Nanobody variants against an MmcQ/YjbR family protein

The target is an MmcQ/YjbR family DNA-binding protein from Microbacteriaceae: MDDGVVERFLEGLAGAGAGFPFGEGTRVWKVGGKVFALETERFGRPVVSVKALPENVVHVVAGVDGIAPGYHLNKKHWVTVDAGGIVEPGLVLELIEESHAIVVASLPRRLRLTLDGTATGSLNGDR

The starting nanobody, numbered sequentially along its chain: EVQLVESGGGVVQPGGSLRLSCAASGFSFTIINGYWYRQAAGIERELIASISIDGDTKYVDSVKGRFTISRDNSENTMYLQMNSLRAEDTGLYYCAALIEDRETGDLNIYWGQGTLVTVSS

In silico complex, binder last:
């Protein structure tokens, strides 16, 4: 059940907005003016590229089938995650949420305070 | 501060060729994906070609087979080879790039100033 779940989850993250600045091949997600996720296709399969701490990049790439170093991205800071059913859906969403948190932590305090009033982690959708 | 600088524009006759260059300046920054856009008078800016850090390319149909995007990673530069030029190719050509800070992994989009291409008989 991955059809649209990833996009709905991304839409629910505090301050998240999307666009196609490079045309229809890649949807770019930003928070506070910085990129935290990119949705695209690879070999006909949906993938999402997200930021991760460098030590976690090494760990998940080595340990999880369907996670690779960032496709068309800096491979020290980004991973590309199969979103078409190979990677467990909960892990896909956790990696997206972690990317959002990493980027939010890098924002000026003023912007971070604006985001604190929204549902952190948007995992249950009930909020 | 990262800057993108285009060069190579000019006046050429129909059927001619031009090669555009786009160079990125700055320490610790890497062009991840590169893009060429064009804007004809009175028309919105149009993405025409893209190239990834891994060398994968994409083109819009109107330039496919005539234009070739390429990159030189050692020089942080990308190029657009434009062949078989037509009058409708006239416009301002902008490079853009998704650029990463190698230390933090931060990604941002940067734009060049544009270089004029005129195709006239």
């Amino acid at each position: 059940m991955d059809d649209g779940v990833v996009e709905r989850f991304l839409e629910g993250l505090a301050g998240a907005g999307a666009g196609f600045p490079f045309g229809e091949g890649t949807r770019v997600w930003k928070v506070g003016g910085k990129v935290f996720a990119l949705e695209t296709e690879r070999f006909g399969r949906p993938v999402v590229s997200v930021k991760a701490l460098p030590e976690n990049v090494v760990h998940v790439v080595a340990g999880v089938d369907g996670i690779a170093p960032g496709y068309h991205l800096n491979k020290k800071h980004w991973v590309t995650v199969d979103a078409g059913g190979i990677v467990e859906p909960g892990l896909v969403l956790e990696l997206i949420e972690e990317s959002h948190a990493i980027v939010v932590a890098s924002l000026p305090r003023r912007l971070r305070l604006t985001l604190d009033g929204t549902a952190t982690g948007s995992l249950n959708g009930d909020r | 501060e990262v800057q993108l600088v285009e060069s190579g524009g000019g006046v050429v006759q129909p059927g001619g060729s031009l090669r555009l260059s786009c160079a990125a300046s700055g320490f610790s920054f890497t062009i991840i994906n590169g893009y060429w856009y064009r804007q004809a008078a009175g028309i919105e800016r149009e993405l025409i070609a893209s190239i990834s850090i891994d060398g994968d390319t994409k083109y819009v149909d109107s330039v496919k087979g005539r234009f070739t995007i390429s990159r030189d990673n050692s020089e942080n530069t990308m190029y657009l080879q434009m062949n078989s030029l037509r009058a409708e190719d006239t416009g301002l050509y902008y490079c853009a790039a998704l650029i990463e800070d190698r230390e933090t992994g931060d990604l941002n989009i940067y734009w060049g100033q544009g270089t004029l291409v005129t195709v006239s008989s």

All structures and binding effects here are computed rather than measured, and may not hold in an experiment.

1. Problem: In the starting baseline, binder Ile32 rests on target Leu73 and Asn74, while binder Asp106 forms salt bridges with target Lys34 and Lys51. What does Ile32Arg + Asp106Gly do? Solution: It is predicted to weaken binding, so the baseline stays. No reliable structure emerges, and either swap could be responsible.

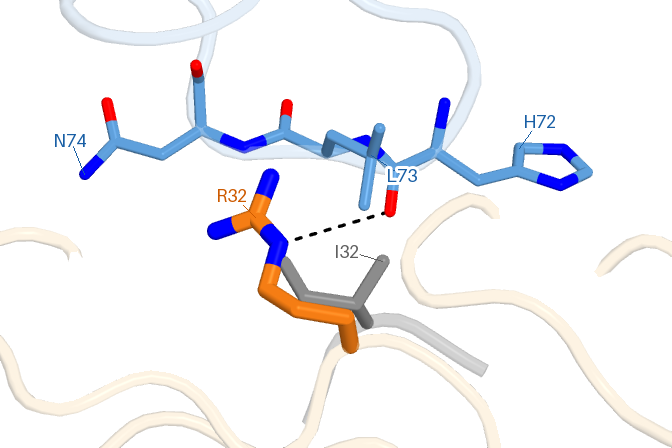
Ile32Arg near target His72, Leu73 and Asn74, with the old side chain gray, the new one orange and target residues blue. Each close-up shows one of several predicted models, with close polar atoms joined by dashes; the text goes by what most predictions agree on, which may be fewer bonds.

2. Problem: Binder Ile32 touches target Leu73 and Asn74, and Ile109 in the binder's CDR3 loop touches target Pro21 and Phe22. How does Ile32Met + Ile109Leu fare? Solution: Predicted binding is about the same, and the mutant is not kept. Its contacts are uncertain, but staying hydrophobic may make both swaps tolerable.

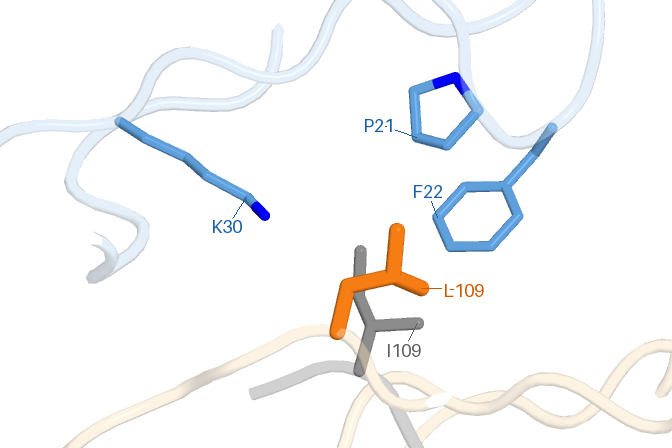
Ile109Leu beside target Pro21, Phe22 and Lys30.

3. Problem: Binder Ile53, in CDR2, lies against target His72. What follows from Ile53Leu? Solution: The baseline stands, with little change in predicted binding. Leucine only grazes His72, and the binder's Asp54 salt bridge and Asp56 hydrogen bond disappear. The contacts do not explain why this costs so little.

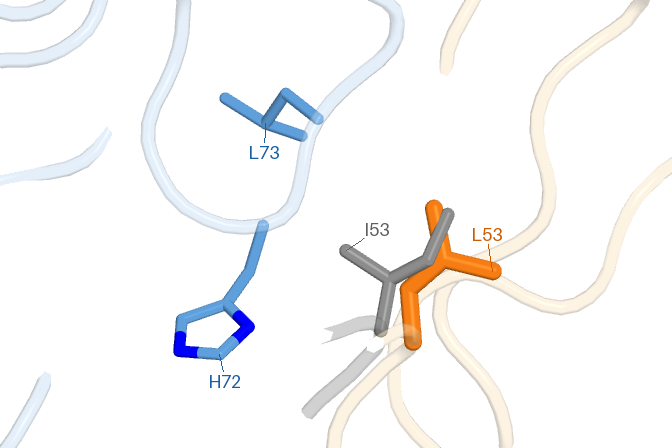
Ile53Leu with target His72 and Leu73.

4. Problem: Binder Asp56 hydrogen-bonds to target His72, while binder Gly105 hardly reaches target Lys51, His77 and Trp78. What comes of Asp56Pro + Gly105His? Solution: The pair is predicted to strengthen binding and becomes the baseline. Proline still touches His72 but loses the hydrogen bond. The new histidine packs against and hydrogen-bonds to target His77, and its backbone bonds to Lys51. Filling this space plausibly helps, though neither swap is tested alone.

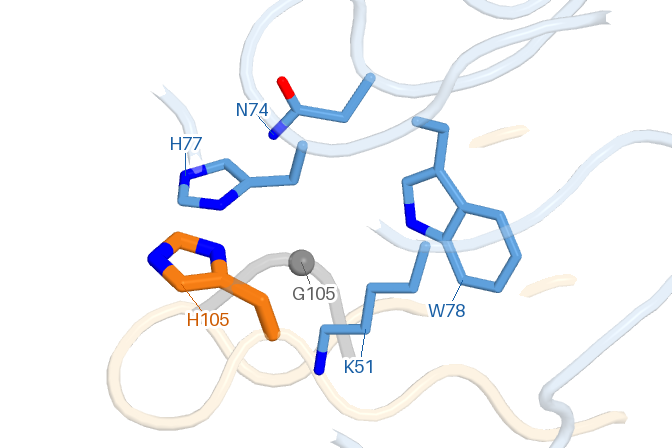
Gly105His among target Lys51, Asn74, His77 and Trp78.

5. Problem: Binder Glu100 hydrogen-bonds to target Asn74, and the backbone of binder Thr104 bonds to target Lys51. What about Glu100Asn + Thr104Ser? Solution: This mutant is predicted to weaken binding sharply and is dropped. There is no dependable model of it, but asparagine may be too short to reach Asn74.

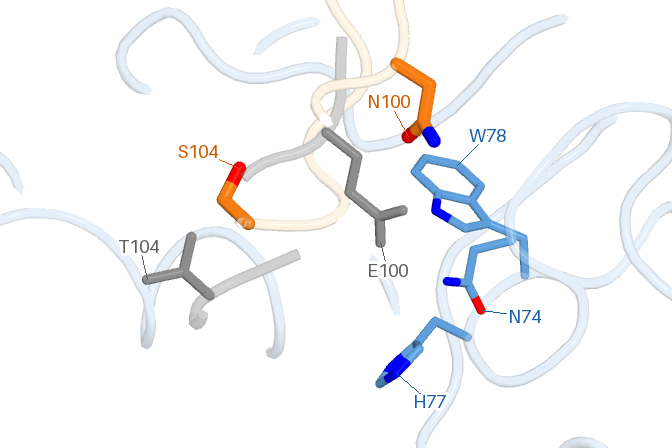
Glu100Asn + Thr104Ser with target Asn74, His77 and Trp78.

6. Problem: Binder Tyr35 touches target Phe22, and binder Asp54 bonds to target His72 and Lys75. What does Tyr35Ile + Asp54Phe do? Solution: Predicted binding holds level, and the baseline is retained. Isoleucine still meets Phe22, while phenylalanine lies against target Leu38, Thr40, Tyr71 and His72. The added packing may offset the loss of CDR2's hydrogen bonds and salt bridge.

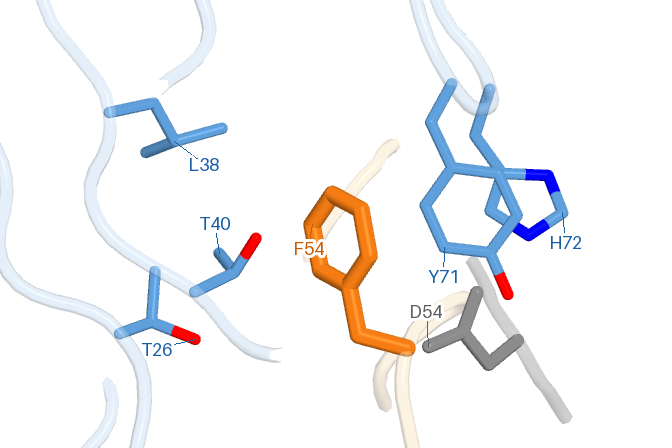
Asp54Phe, with the old binder overlaid on the new pose, near target Thr26, Leu38, Thr40, Tyr71 and His72.

7. Problem: Binder Asn33, in CDR1, bonds to the backbone of target His72, and binder Asp106 engages target Lys34, Lys51 and Ser106. How does Asn33Tyr + Asp106His compare? Solution: Binding is predicted to weaken, so neither swap stays. The new arrangement is unclear, though rings may fit poorly where short polar groups made bonds.

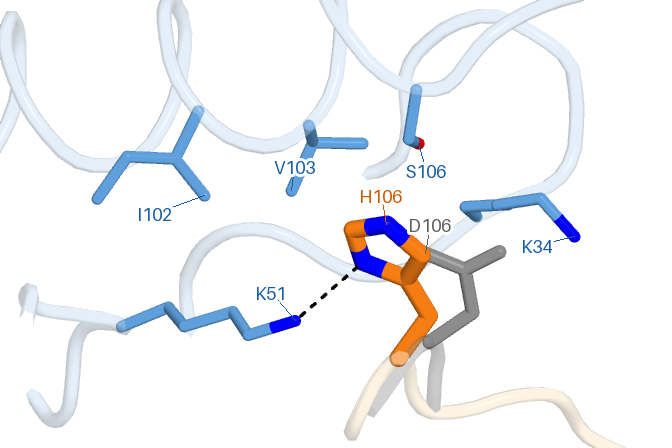
Asp106His near target Lys34, Lys51, Ile102, Val103 and Ser106.

8. Problem: Binder His105 bonds to target Lys51 and His77, and binder Leu107 nestles against target Val35 and Trp78. What is the effect of His105Ser + Leu107Val? Solution: The swaps are predicted to weaken binding and are set aside. Both shrink a side chain and may cost packing, but no trustworthy structure confirms it.

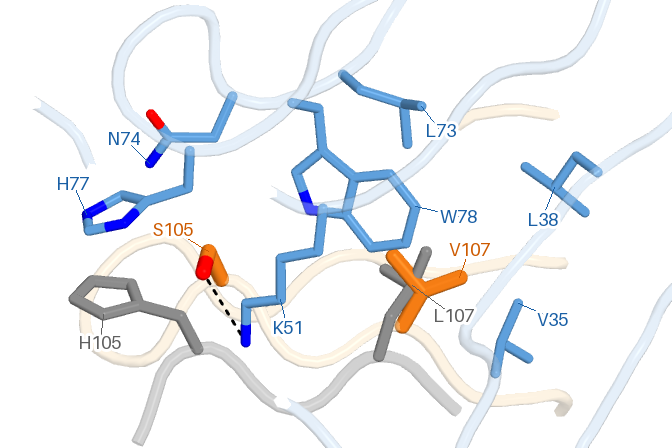
His105Ser + Leu107Val with target Val35, Lys51, His77, Trp78 and their neighbors.

9. Problem: Binder Tyr35 leans on target Phe22, and binder Glu100 bonds to target Asn74. What happens with Tyr35Arg + Glu100Asn? Solution: Much weaker binding is predicted, and the baseline remains. The contacts cannot be assigned. Both mutants carrying Glu100Asn fare very poorly, which casts suspicion on that swap without isolating it.

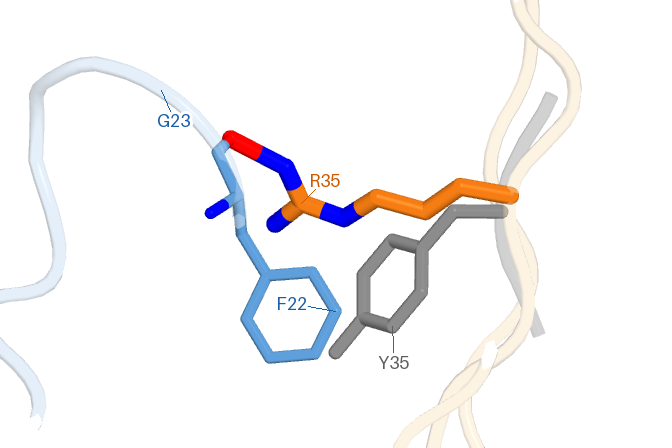
Tyr35Arg beside target Phe22 and Gly23.

10. Problem: Binder Ile53 now touches target His72 and Leu73. What does Ile53Thr change? Solution: It is predicted to weaken binding and is not adopted. Its placement is uncertain, but since leucine is tolerated here, the position probably prefers a larger hydrophobic side chain to a small polar one.

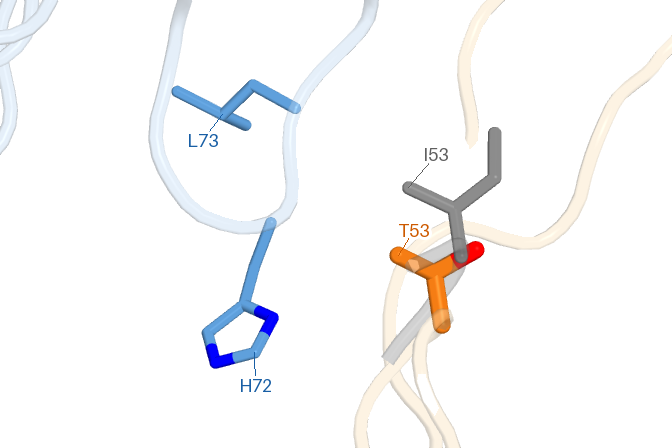
Ile53Thr with target His72 and Leu73.

11. Problem: Binder Glu100 and His105 hydrogen-bond to target Asn74 and His77, respectively. How does Glu100Ser + His105Tyr fare? Solution: The prediction is weaker binding, leaving the baseline in place. No firm structure is available. Serine may fall short of Asn74, or tyrosine may fail to reproduce histidine's bond.

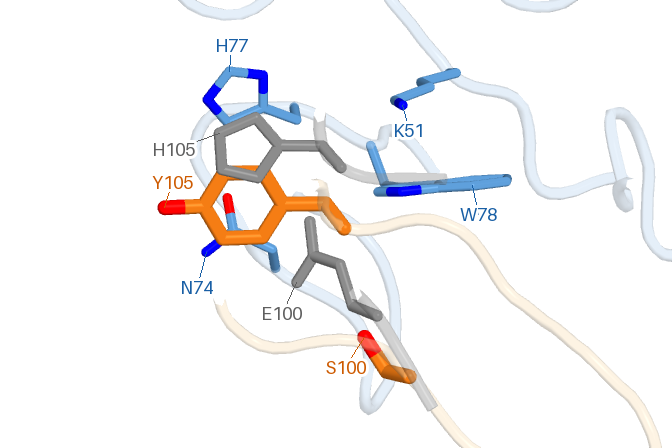
Glu100Ser + His105Tyr near target Lys51, Asn74, His77 and Trp78.

12. Problem: Binder Pro56 rests on target His72, and binder Ile109 on target Pro21, Phe22 and Val28. What follows from Pro56Asp + Ile109Glu? Solution: Binding is predicted to strengthen, making this the baseline. The restored aspartate hydrogen-bonds to His72 again. Glutamate keeps contact with Phe22 and adds a salt bridge to target Lys30, so its carbon stem and charged tip seem to suit this mixed surface. Either swap may contribute.

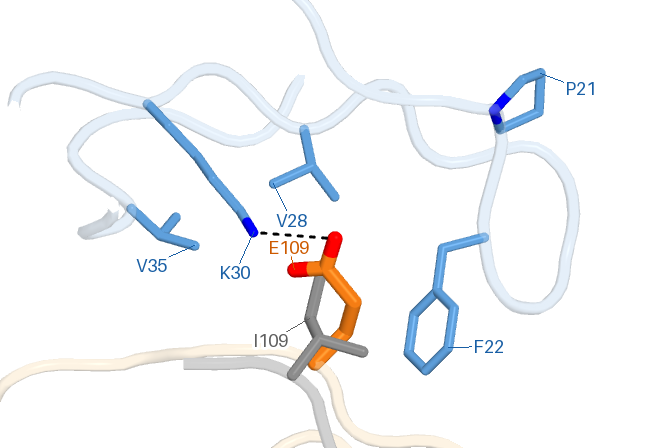
Ile109Glu among target Pro21, Phe22, Val28, Lys30 and Val35.

13. Problem: Binder Glu100 still bonds to target Asn74, and binder His105 to target Lys51 and His77. What about Glu100Ser + His105Trp? Solution: The mutant is predicted to weaken binding greatly and is discarded. Its geometry is unresolved, but a bulky tryptophan might add crowding to the loss of glutamate's bond.

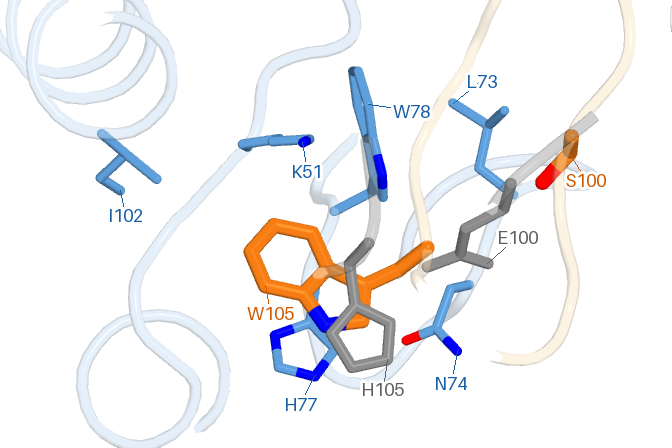
Glu100Ser + His105Trp near target Lys51, Leu73, Asn74, His77, Trp78 and Ile102.

14. Problem: Binder Asp106 forms salt bridges with target Lys34 and Lys51 and a hydrogen bond with target Ser106. What does Asp106Asn do? Solution: This lone swap is predicted to strengthen binding greatly and joins the baseline. Asparagine stays against Lys34 and hydrogen-bonds to Lys51 and Ser106. The contacts alone do not explain the gain. Perhaps a neutral amide sheds its water more cheaply than a carboxylate while fitting the same space.

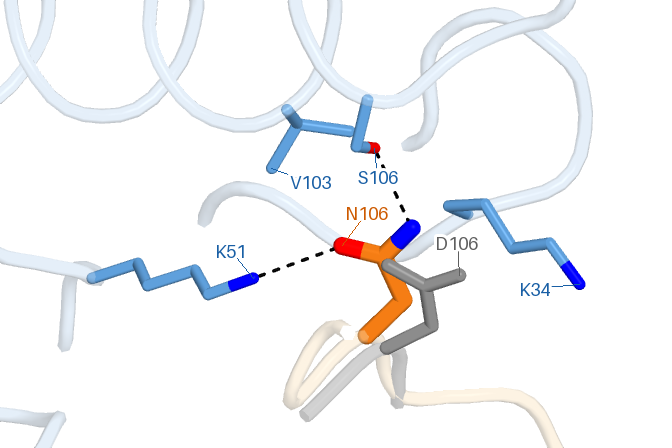
Asp106Asn with target Lys34, Lys51, Val103 and Ser106.

15. Problem: Binder Asn33 bonds to the backbone of target His72, and binder Asn106 to target Lys51 and Ser106. How does Asn33Lys + Asn106Glu compare? Solution: Binding is predicted to weaken severely, so both asparagines stay. Lysine pairs with target Glu24 and glutamate with target Lys34, but the old hydrogen bonds vanish, along with some CDR2 contacts. The new salt bridges apparently cannot replace that network.

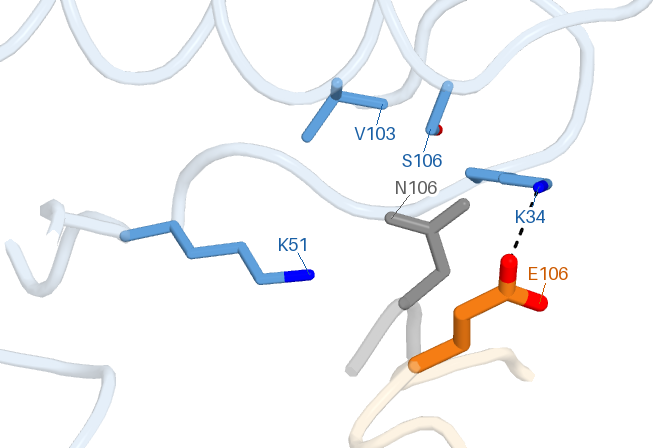
Asn106Glu with target Lys34, Lys51, Val103 and Ser106.

16. Problem: Binder Asp54 engages target His72 and Lys75, while binder Leu107 sits against target Val35 and Trp78. What comes of Asp54Thr + Leu107Trp? Solution: Far weaker binding is predicted, and the baseline holds. The complex cannot be modelled reliably. Threonine has no charge to offer Lys75, and tryptophan may be too large.

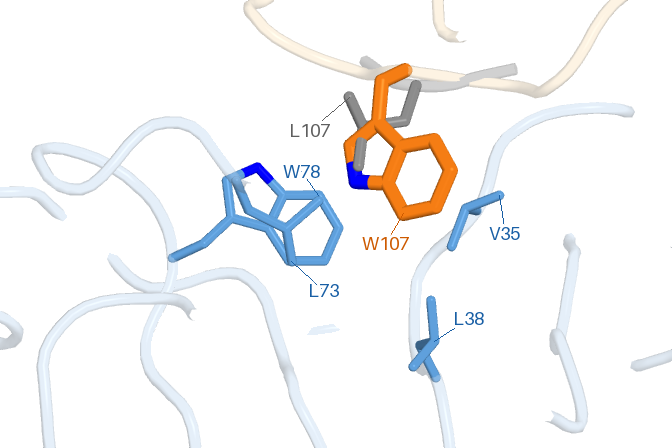
Leu107Trp near target Val35, Leu38, Leu73 and Trp78.

17. Problem: Binder Asp56 bonds to target His72, and binder Asn108 to target Lys30 and the Gly33 backbone. What happens with Asp56Ser + Asn108Ser? Solution: The pair is predicted to weaken binding and is left behind. Binder Ser56 scarcely reaches His72, Ser108 bonds to target Lys34 instead, and binder Asp54 loses its salt bridge. The serines are probably too short to keep the original partners.

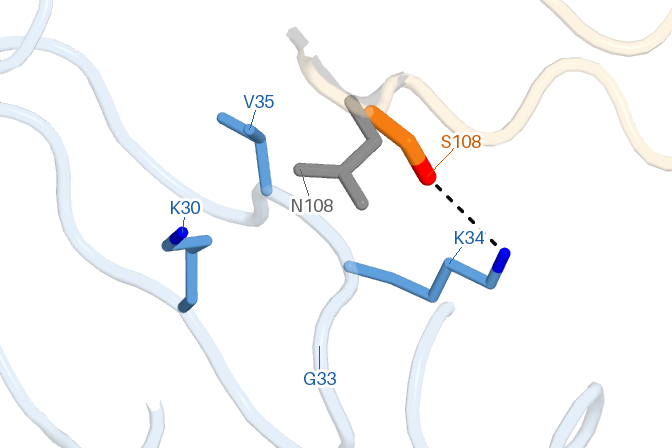
Asn108Ser beside target Lys30, Gly33, Lys34 and Val35.

18. Problem: Binder Ser52 hydrogen-bonds to target His72, and binder Leu107 touches target Val35 and Trp78. What is the effect of Ser52Val + Leu107Trp? Solution: It is predicted to weaken binding drastically and is not kept. Valine touches His72 without the bond. Tryptophan additionally reaches target Leu38 and Leu73, but binder Ile32, Tyr37 and Asp54 lose contacts. Its bulk may shift the binder, which would fit both Leu107Trp mutants, though neither isolates it.

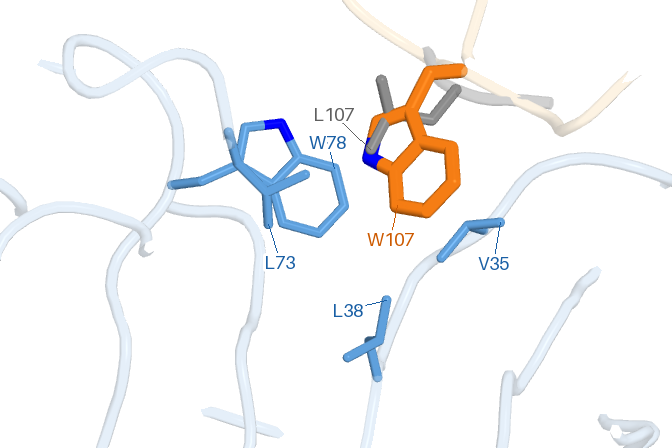
Leu107Trp among target Val35, Leu38, Leu73 and Trp78.

The best design overall is mutant 14, which carries Gly105His + Asp106Asn + Ile109Glu and is predicted to bind far more strongly than the start: EVQLVESGGGVVQPGGSLRLSCAASGFSFTIINGYWYRQAAGIERELIASISIDGDTKYVDSVKGRFTISRDNSENTMYLQMNSLRAEDTGLYYCAALIEDRETHNLNEYWGQGTLVTVSS

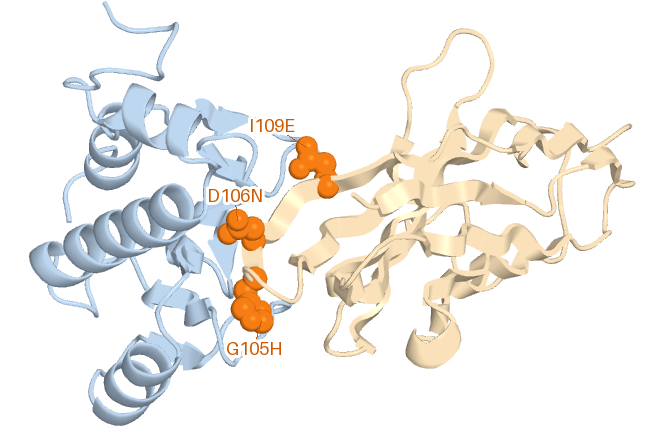
The whole final complex, with the target pale blue, the binder pale orange and side chains that differ from the start as orange spheres.

The predictions favor a closely fitted CDR3. Binder Glu100 reaches target Asn74, binder His105 meets target His77, and binder Leu107 covers target Val35 and Trp78. Binder Asn108 and Glu109 both engage target Lys30, while binder Tyr35, Leu98 and Glu109 gather around target Phe22. The clearest preference is for a short, neutral amide at binder position 106, even with target lysines nearby. Around target His72 and Leu73, the models favor small hydrogen-bonding side chains at binder positions 33, 52, 54 and 56, and hydrophobic ones at 32 and 53, although phenylalanine at 54 is tolerated in one pairing.

The same predictions argue against shortening binder Glu100, replacing His105, shrinking or enlarging Leu107, putting threonine at 53, or trading fitted hydrogen bonds for new salt bridges. Most of these cautions come from paired swaps, so each residue's share remains uncertain.